Side-chain swaps in a minibinder for a NIPSNAP family protein

The target is a NIPSNAP family protein from Actinomycetota, or possibly one domain of it: MLLCGKILSTDRREMTAQLRRYEVEAGEIDRLVEWFPTIAAVRDQYGFTIEAAYADTENSEFVWIVSYPGDIEAFEAAVADYNDSPERAAAFDGFNSPVTKMHLSYVAKAL

The starting binder is: MTDEEIAQFVFDKALEMTDEKHYEEGYIAASNRYQNKMSPEAKKIYRELFEEYKKEMEAKKANQ

A model of the two together, with the target as the first chain:
């Protein structure tokens, strides 16, 4: 059922979500957390949704989930545009990332 | 370290920072982590190392 020609958000809209678990240099997680809103804003500008973002201070890890409408191909095309963006470059200018290792996977909602 | 040595160091880190499936993410992440250690020439060499690795990875997928 369509409502007045508007596209309605439904639980059937295809979304691709990626879990990003970062190992972070010891003593640097607060610096990453302070900076993160800057890059999160660029993700948002490029059509991504930040579903969750958590600092695991005990293990010096940063765990977050980012999603984009469509399938994996659409997600990866959006990542390419985002990676090439002047806004992303500006966000990282002068910020030497303390991330030492990344564990990435495509994930689905379980609830 | 020379520009070549620095570029190779950062490239090795890029491969360590993720897995083979996500090597492009590793390239970008190591670039961000080590940007203050690379001159423009080191960054150029680093990009060239990545492009050669990318060719190898694409050739590997074509043979599977």
């Amino acid at each position: 059922m369509l409502l007045c020609g508007k596209i309605l958000s439904t639980d059937r809209r295809e979304m691709t979500a990626q879990l990003r678990r970062y190992e972070v240099e010891a003593g640097e997680i607060d610096r990453l957390v302070e900076w993160f809103p800057t890059i999160a804003a660029v993700r948002d500008q490029y059509g991504f949704t930040i579903e969750a973002a958590y600092a695991d201070t005990e293990n010096s890890e940063f765990v977050w989930i980012v999603s984009y409408p469509g399938d994996i191909e659409a997600f990866e095309a959006a990542v390419a545009d985002y990676n090439d963006s002047p806004e992303r470059a500006a966000a990282f200018d002068g910020f030497n990332s303390p991330v030492t290792k990344m564990h990435l996977s495509y994930v689905a909602k379980a609830l | 370290m020379t520009d070549e040595e620095i570029a190779q160091f950062v490239f090795d880190k890029a491969l360590e920072m993720t897995d083979e499936k996500h090597y492009e993410e590793g390239y970008i992440a190591a670039s961000n982590r080590y940007q203050n250690k690379m001159s423009p020439e080191a960054k150029k060499i680093y990009r060239e190392l990545f492009e050669e690795y990318k060719k190898e990875m694409e050739a590997k997928k074509a043979n599977q």

All structures and binding effects here are predicted by computation, not measured at the bench.

Candidate 1 makes three swaps in the binder: M17→L, T18→S and N36→G. M17, in helix 1, rests against target T100 and shares a backbone hydrogen bond with M102. Loop residue T18 grazes target M102, and N36, in helix 2, lies against target N96. The variant is predicted to lower affinity sharply, so the start remains the running best. Leucine keeps methionine's contacts, serine brushes K101 and M102, and glycine bonds to N96 through its backbone. Little is visibly lost, though glycine may loosen the helix.

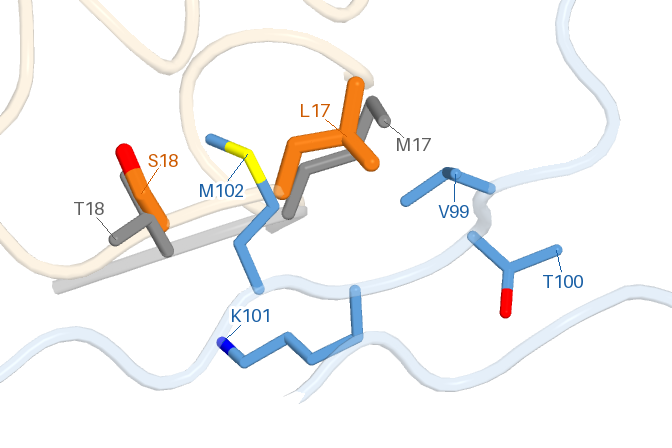
M17→L and T18→S beside target T100, K101 and M102, with old side chains gray, new ones orange and target residues blue. Throughout, dashed lines are the polar contacts of just the one model drawn; the discussion ignores those that don't recur across predictions.

Candidate 2 changes helix 2 with I28→F, A29→V and N36→L, where the original residues touch target N83, M102 and N96 respectively. The binder ends up binding far worse in the prediction, and the swaps are dropped. No reliable pose emerges. Extra bulk may crowd the helix off the target, but no one swap can be blamed.

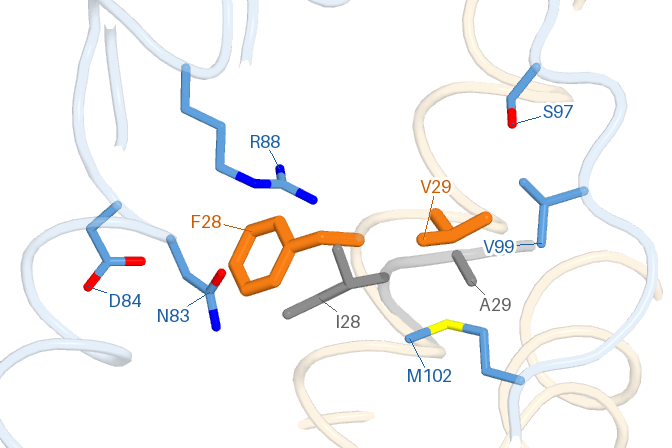
I28→F and A29→V with target N83, D84, R88 and M102.

Candidate 3 is N32→D. This helix 2 asparagine sits against target F92, and its backbone hydrogen-bonds to that of S97. The swap leaves a stronger predicted binder, which becomes the running best. Aspartate keeps those contacts and adds a salt bridge to target R88, while binder N36 gains a hydrogen bond to N96. The two side chains are nearly the same shape, so the gain probably comes from putting negative charge beside the arginine without disturbing the fit.

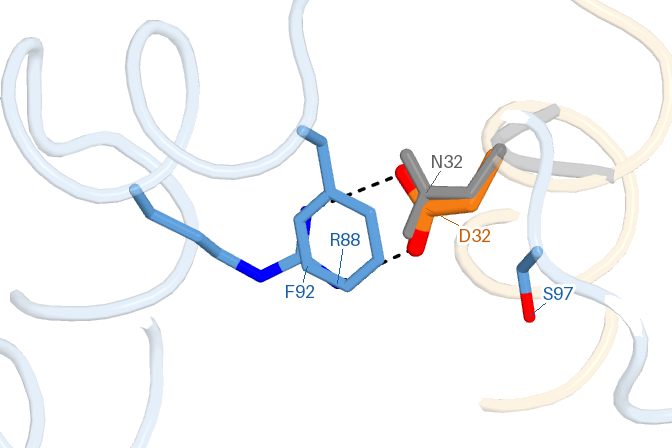
N32→D with target R88, F92 and S97.

Candidate 4 combines E16→M, D32→N and Q35→N. The backbone of E16, in helix 1, bonds to target K101, D32 holds the R88 bridge, and Q35, in helix 2, bonds to the backbone of target F92 and F95. This form is modelled to grip the target much less tightly and is set aside. The bridge goes, M16 only skims K101, and N35 only skims N96. Binder T18, R33 and N36 lose contacts too. Undoing the previous gain probably accounts for part of the drop, and asparagine may be too short to reach the backbone as glutamine does.

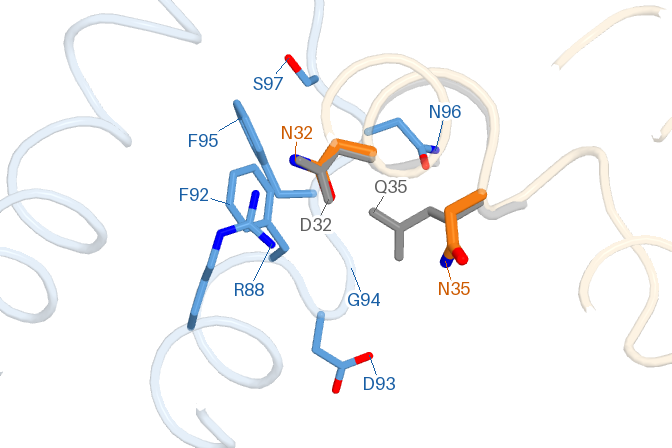
D32→N and Q35→N with target R88, F92, F95 and N96.

Candidate 5 carries T18→V, Q35→K and N36→S. In the running best, T18 leans on target M102, Q35 bonds to the F92 and F95 backbone, and N36 both touches and bonds to N96. The variant shows greatly reduced predicted binding and is not kept. Valine still meets M102, but lysine bonds only to F92, serine makes no lasting contact, and binder D32 loses its backbone bond to S97. This end of helix 2 seems to loosen its hold on the target loop.

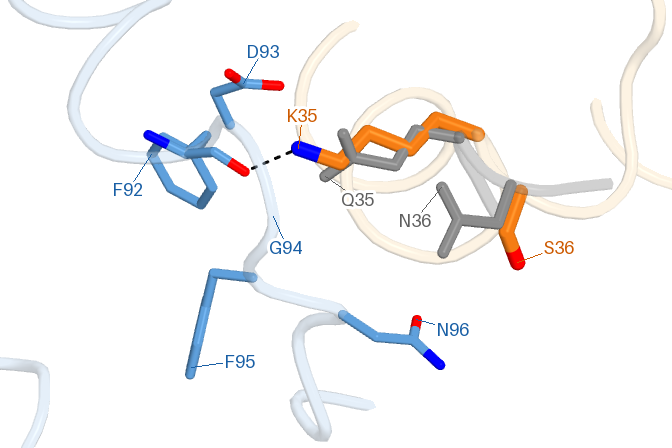
Q35→K and N36→S with target F92, F95 and N96.

Candidate 6 is E16→D, at the residue whose backbone bonds to target K101. It is predicted to preserve affinity, and the running best stands. Aspartate makes the same bond, as one would expect when the contact belongs to the main chain.

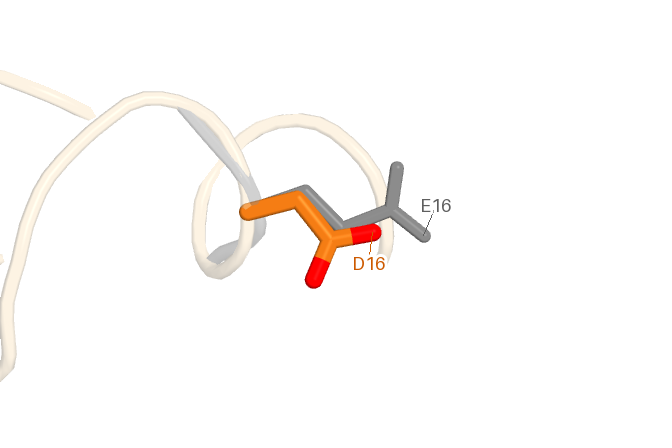
E16→D, with no target residue near enough to draw.

Candidate 7, Q35→Y, replaces the glutamine bonded to the backbone of target F92 and F95. The binder is expected to bind about as well as before, and Q35 stays. Yet tyrosine finds no steady partner, binder E16 lets go of K101, and N36 lets go of N96. The contacts do not explain the tolerance, which cautions against treating every hydrogen bond as essential.

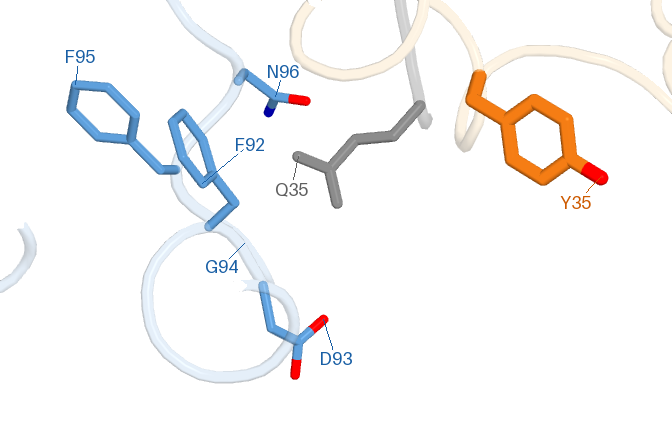
Q35→Y with target F92, F95 and N96.

Candidate 8 pairs E25→D with I28→Y in helix 2. Binder E25 forms a salt bridge with target R20 and touches L104, while I28 rests on N83. The pair makes a stronger binder in the model, and this is the new running best. Aspartate retains both of glutamate's contacts. Tyrosine keeps N83, extends to R88 and hydrogen-bonds to D84. A broad ring with a polar tip plausibly suits this polar helical face, although neither swap is tested alone.

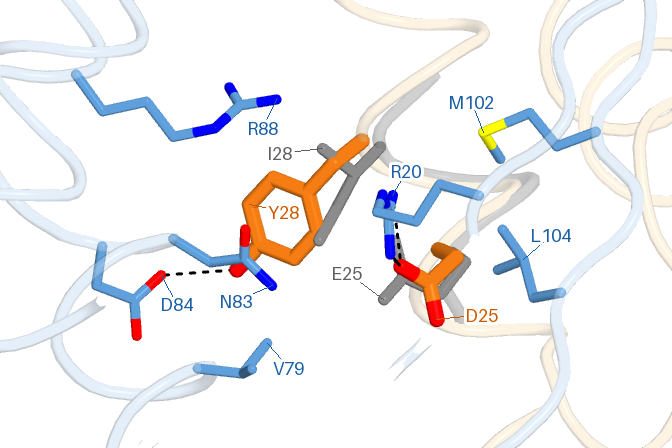
E25→D and I28→Y with target R20, N83, D84, R88 and L104.

Candidate 9 brings together H22→D and Q35→K. Loop residue H22 lies against target L104, and Q35 bonds to the F92 and F95 backbone. This form is predicted to grip far less tightly, so the running best is unchanged. Both new residues reproduce the old contacts, leaving the loss without a visible explanation.

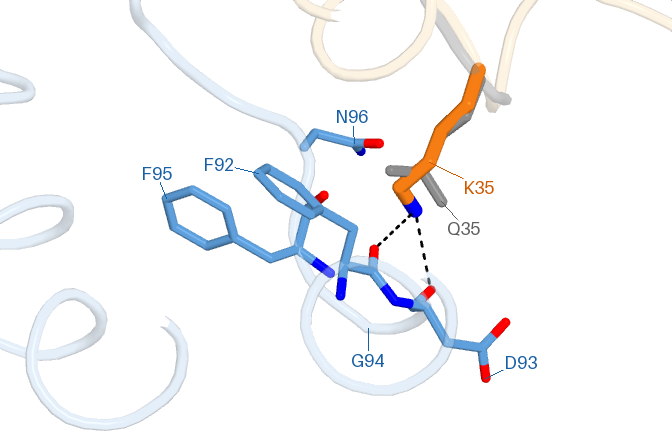
Q35→K with target F92, F95 and N96.

Candidate 10 takes H22→D, at the contact with target L104, together with A59→L, at a helix 3 position with no steady target contact. The variant shows essentially unchanged computed binding and is not carried forward. D22 still touches L104, binder K21 gains a hydrogen bond to the L104 backbone, and L59 stays clear of the target. Aspartate at 22 therefore looks tolerable, at least in this company.

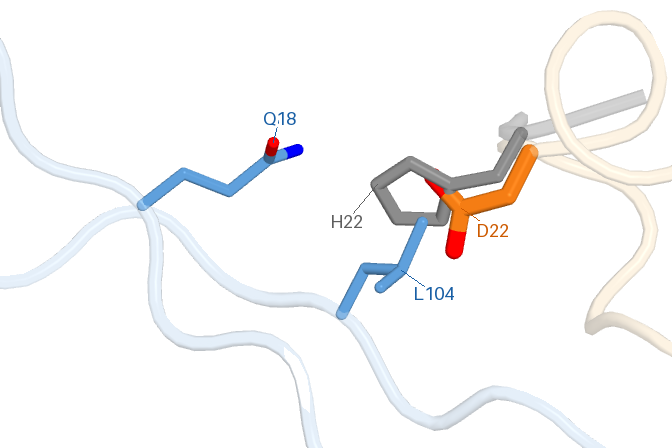
H22→D with target Q18 and L104.

Candidate 11 combines T18→V, H22→D and Q35→K, whose original residues meet target M102, L104 and the F92 and F95 backbone respectively. Predicted affinity falls steeply, and the swaps are discarded. D22 keeps L104, but valine only grazes K101 and M102, and lysine bonds to F92 and touches D93 while missing F95. Binder D32 loses its S97 bond and N36 its packing against N96. This resembles candidate 5, but the other two swaps already fare badly without valine.

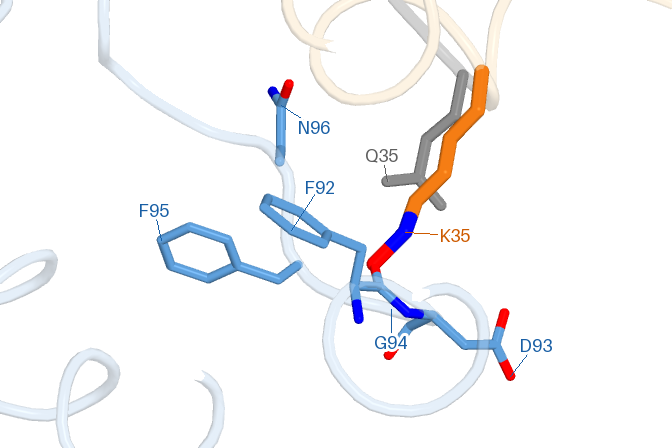
Q35→K with target F92, D93 and F95.

Candidate 12 is F9→E, H22→D and Q35→K. F9, in helix 1, has no steady target contact, while H22 touches target L104 and Q35 bonds to the F92 and F95 backbone. The binder ends up with better predicted binding, and all three swaps enter the running best. D22 keeps L104, and K35 keeps the backbone bonds and adds one to N96. Binder K21 bonds to the L104 backbone and R33 settles against S97, though N36 loses its packing on N96. Only F9→E separates this from candidate 9, so it makes the difference in this background, yet E9 has no steady target contact either. An indirect effect on the binder's fold or charge is possible, but the contacts cannot establish it.

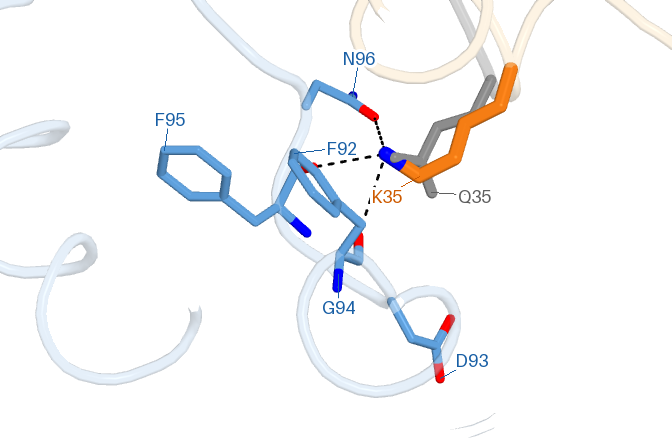
Q35→K with target F92, F95 and N96.

Candidate 13, A29→G, removes the methyl group that rests on target M102. It leaves a much weaker predicted binder, and alanine stays. The model finds no dependable pose. Glycine probably costs both hydrophobic contact and helix stability. Valine here also accompanied a lost pose in candidate 2, which is consistent with a snug, alanine-sized space.

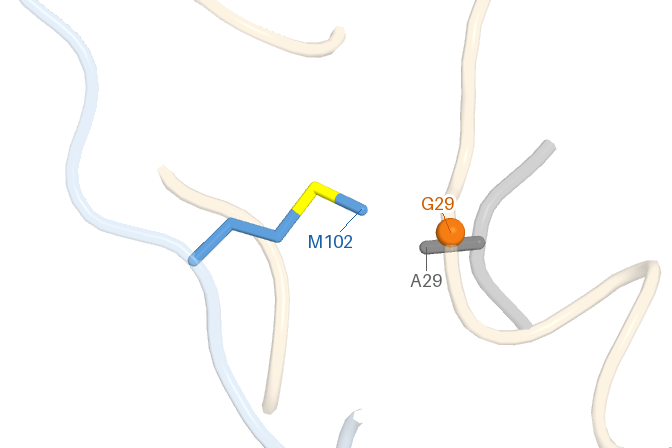
A29→G laid onto the earlier design's pose, beside target M102.

Candidate 14 makes D25→T and Y28→E. D25 bridges to target R20 and touches L104, while Y28 lies on N83 and bonds to D84. This form is computed to hold the target far less tightly and is rejected. The L104 and N83 contacts survive, but the R20 bridge and D84 bond vanish, as does a salt bridge that binder R47 has by now formed with D84. Threonine cannot supply the charge for R20, and glutamate may repel D84, so either could contribute.

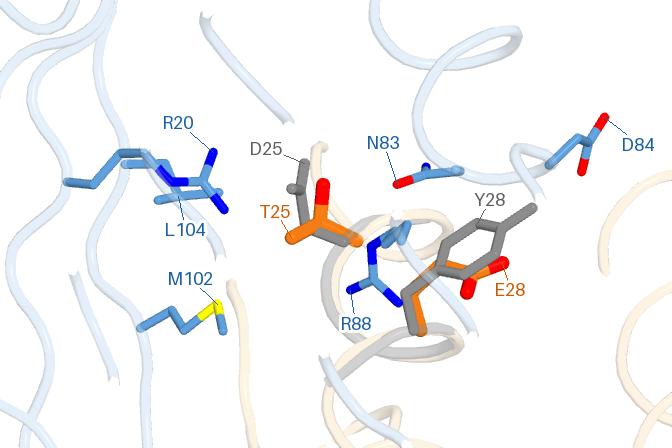
D25→T and Y28→E with target R20, N83, D84 and L104.

Candidate 15 is D22→M, at the loop residue touching target L104. The variant shows drastically reduced predicted binding, and D22 is retained. No trustworthy pose is found, although methionine might seem a natural partner for leucine. Since histidine and aspartate both serve here, the loop may need a polar residue to hold its shape.

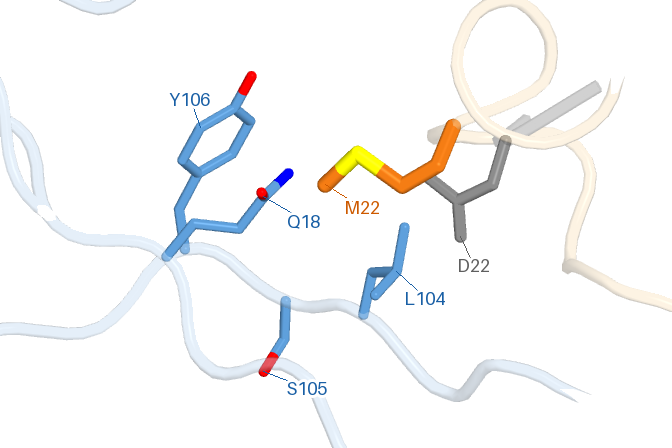
D22→M with target Q18, L104, S105 and Y106.

Candidate 16 joins D32→M with R47→K. D32 bridges to target R88, touches F92 and bonds to the S97 backbone, and R47, in helix 3, bridges to D84. The variant is predicted to lower affinity and is not adopted. Methionine keeps only F92, and lysine loses hold of the target despite its positive charge. New contacts from binder M17 to V99, T18 to M102 and Y28 to R88 apparently do not make up for the lost polar pairings.

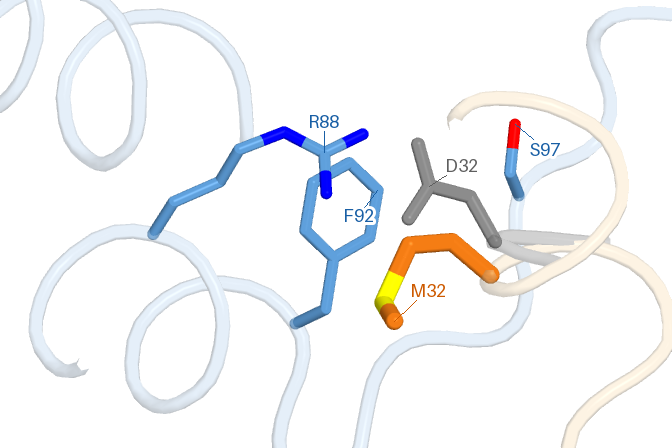
D32→M with target R88, F92 and S97.

Candidate 17 carries D22→H, D25→T and R33→Y. D22 and D25 touch target L104, and D25 also bridges to R20. R33, in helix 2, bridges to the target's E25, lies against S97 and bonds to its backbone. The binder is expected to bind far worse, so the running best holds. Both L104 contacts persist, and tyrosine bonds to target E25 and rests on it, P98 and T100. However, the salt bridges to R20 and E25 are gone, along with binder K21's bond to L104 and K35's to N96. Lost charge pairing is a likely contributor, as in candidate 14.

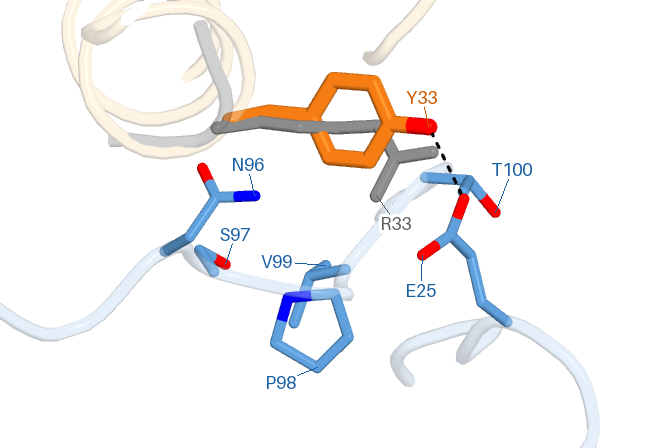
R33→Y with target E25, S97, P98 and T100.

Candidate 18 is M17→S with D32→Q. M17 rests on target T100 and bonds to the M102 backbone, while D32 engages R88, F92 and S97. The pair leaves a far weaker binder in the prediction and is dropped. There is no credible pose to inspect. Serine offers little packing surface and glutamine no charge, so separate anchors may be weakened at once.

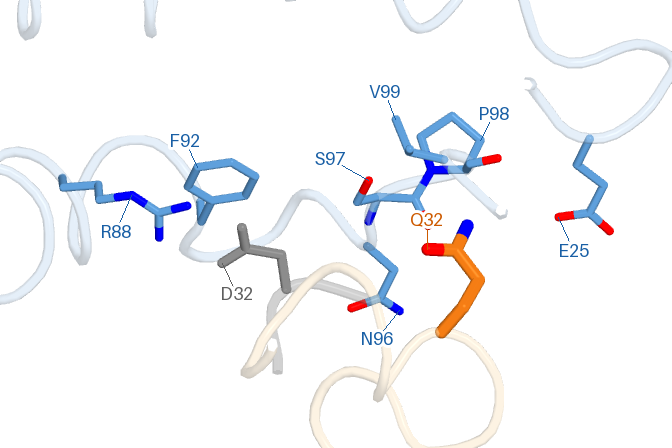
D32→Q laid onto the earlier design's pose, with target R88, F92 and S97.

Candidate 19, K21→R, changes the loop lysine that hydrogen-bonds to the backbone of target L104. This form is modelled to grip about as tightly, and K21 stays. Arginine makes the same bond, suggesting that either long, basic side chain will do.

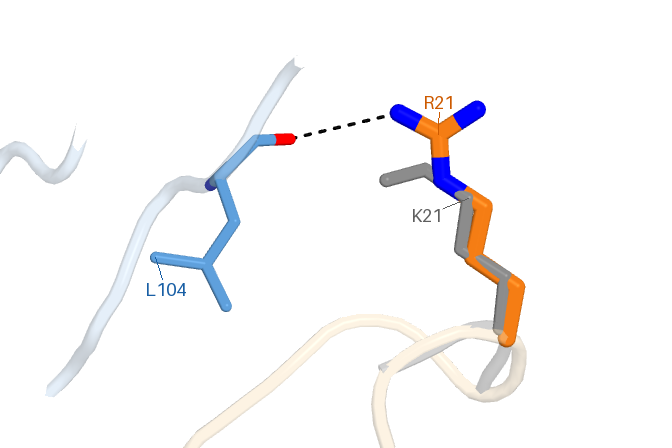
K21→R with target L104.

The best design overall is candidate 12, which carries F9→E, H22→D, E25→D, I28→Y, N32→D and Q35→K. It is predicted to bind far better than the start, with a confidently modelled interface: MTDEEIAQEVFDKALEMTDEKDYEDGYYAASDRYKNKMSPEAKKIYRELFEEYKKEMEAKKANQ

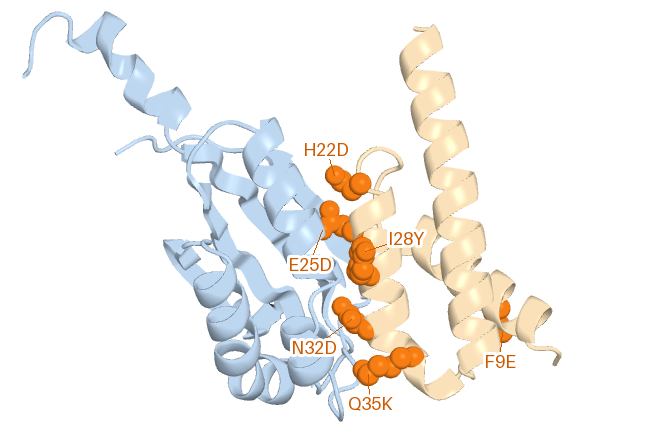
The final complex, with the target pale blue, the binder pale orange and side chains that differ from the start as orange spheres.

The predictions favor a binder whose helix 2 answers the target's charges. The clearest case is aspartate at binder position 32, facing target R88. They also favor an acid at 25 for R20, arginine at 33 for the target's E25, and tyrosine at 28 and arginine at 47 for D84, though these were only changed in combination. Position 29 appears to need alanine against M102. Methionine at 17 supports the contact with the target's strand, while a long basic residue at 21 and aspartate or histidine at 22 suit L104.

Along the target loop from F95 to S97, the predictions favor keeping asparagine at binder position 36. Position 35 is more permissive, although lysine there comes out ahead only alongside E9, away from the interface. The changes to avoid are glycine at 29, methionine at 22, and combinations that strip the charges from positions 25, 32 and 33.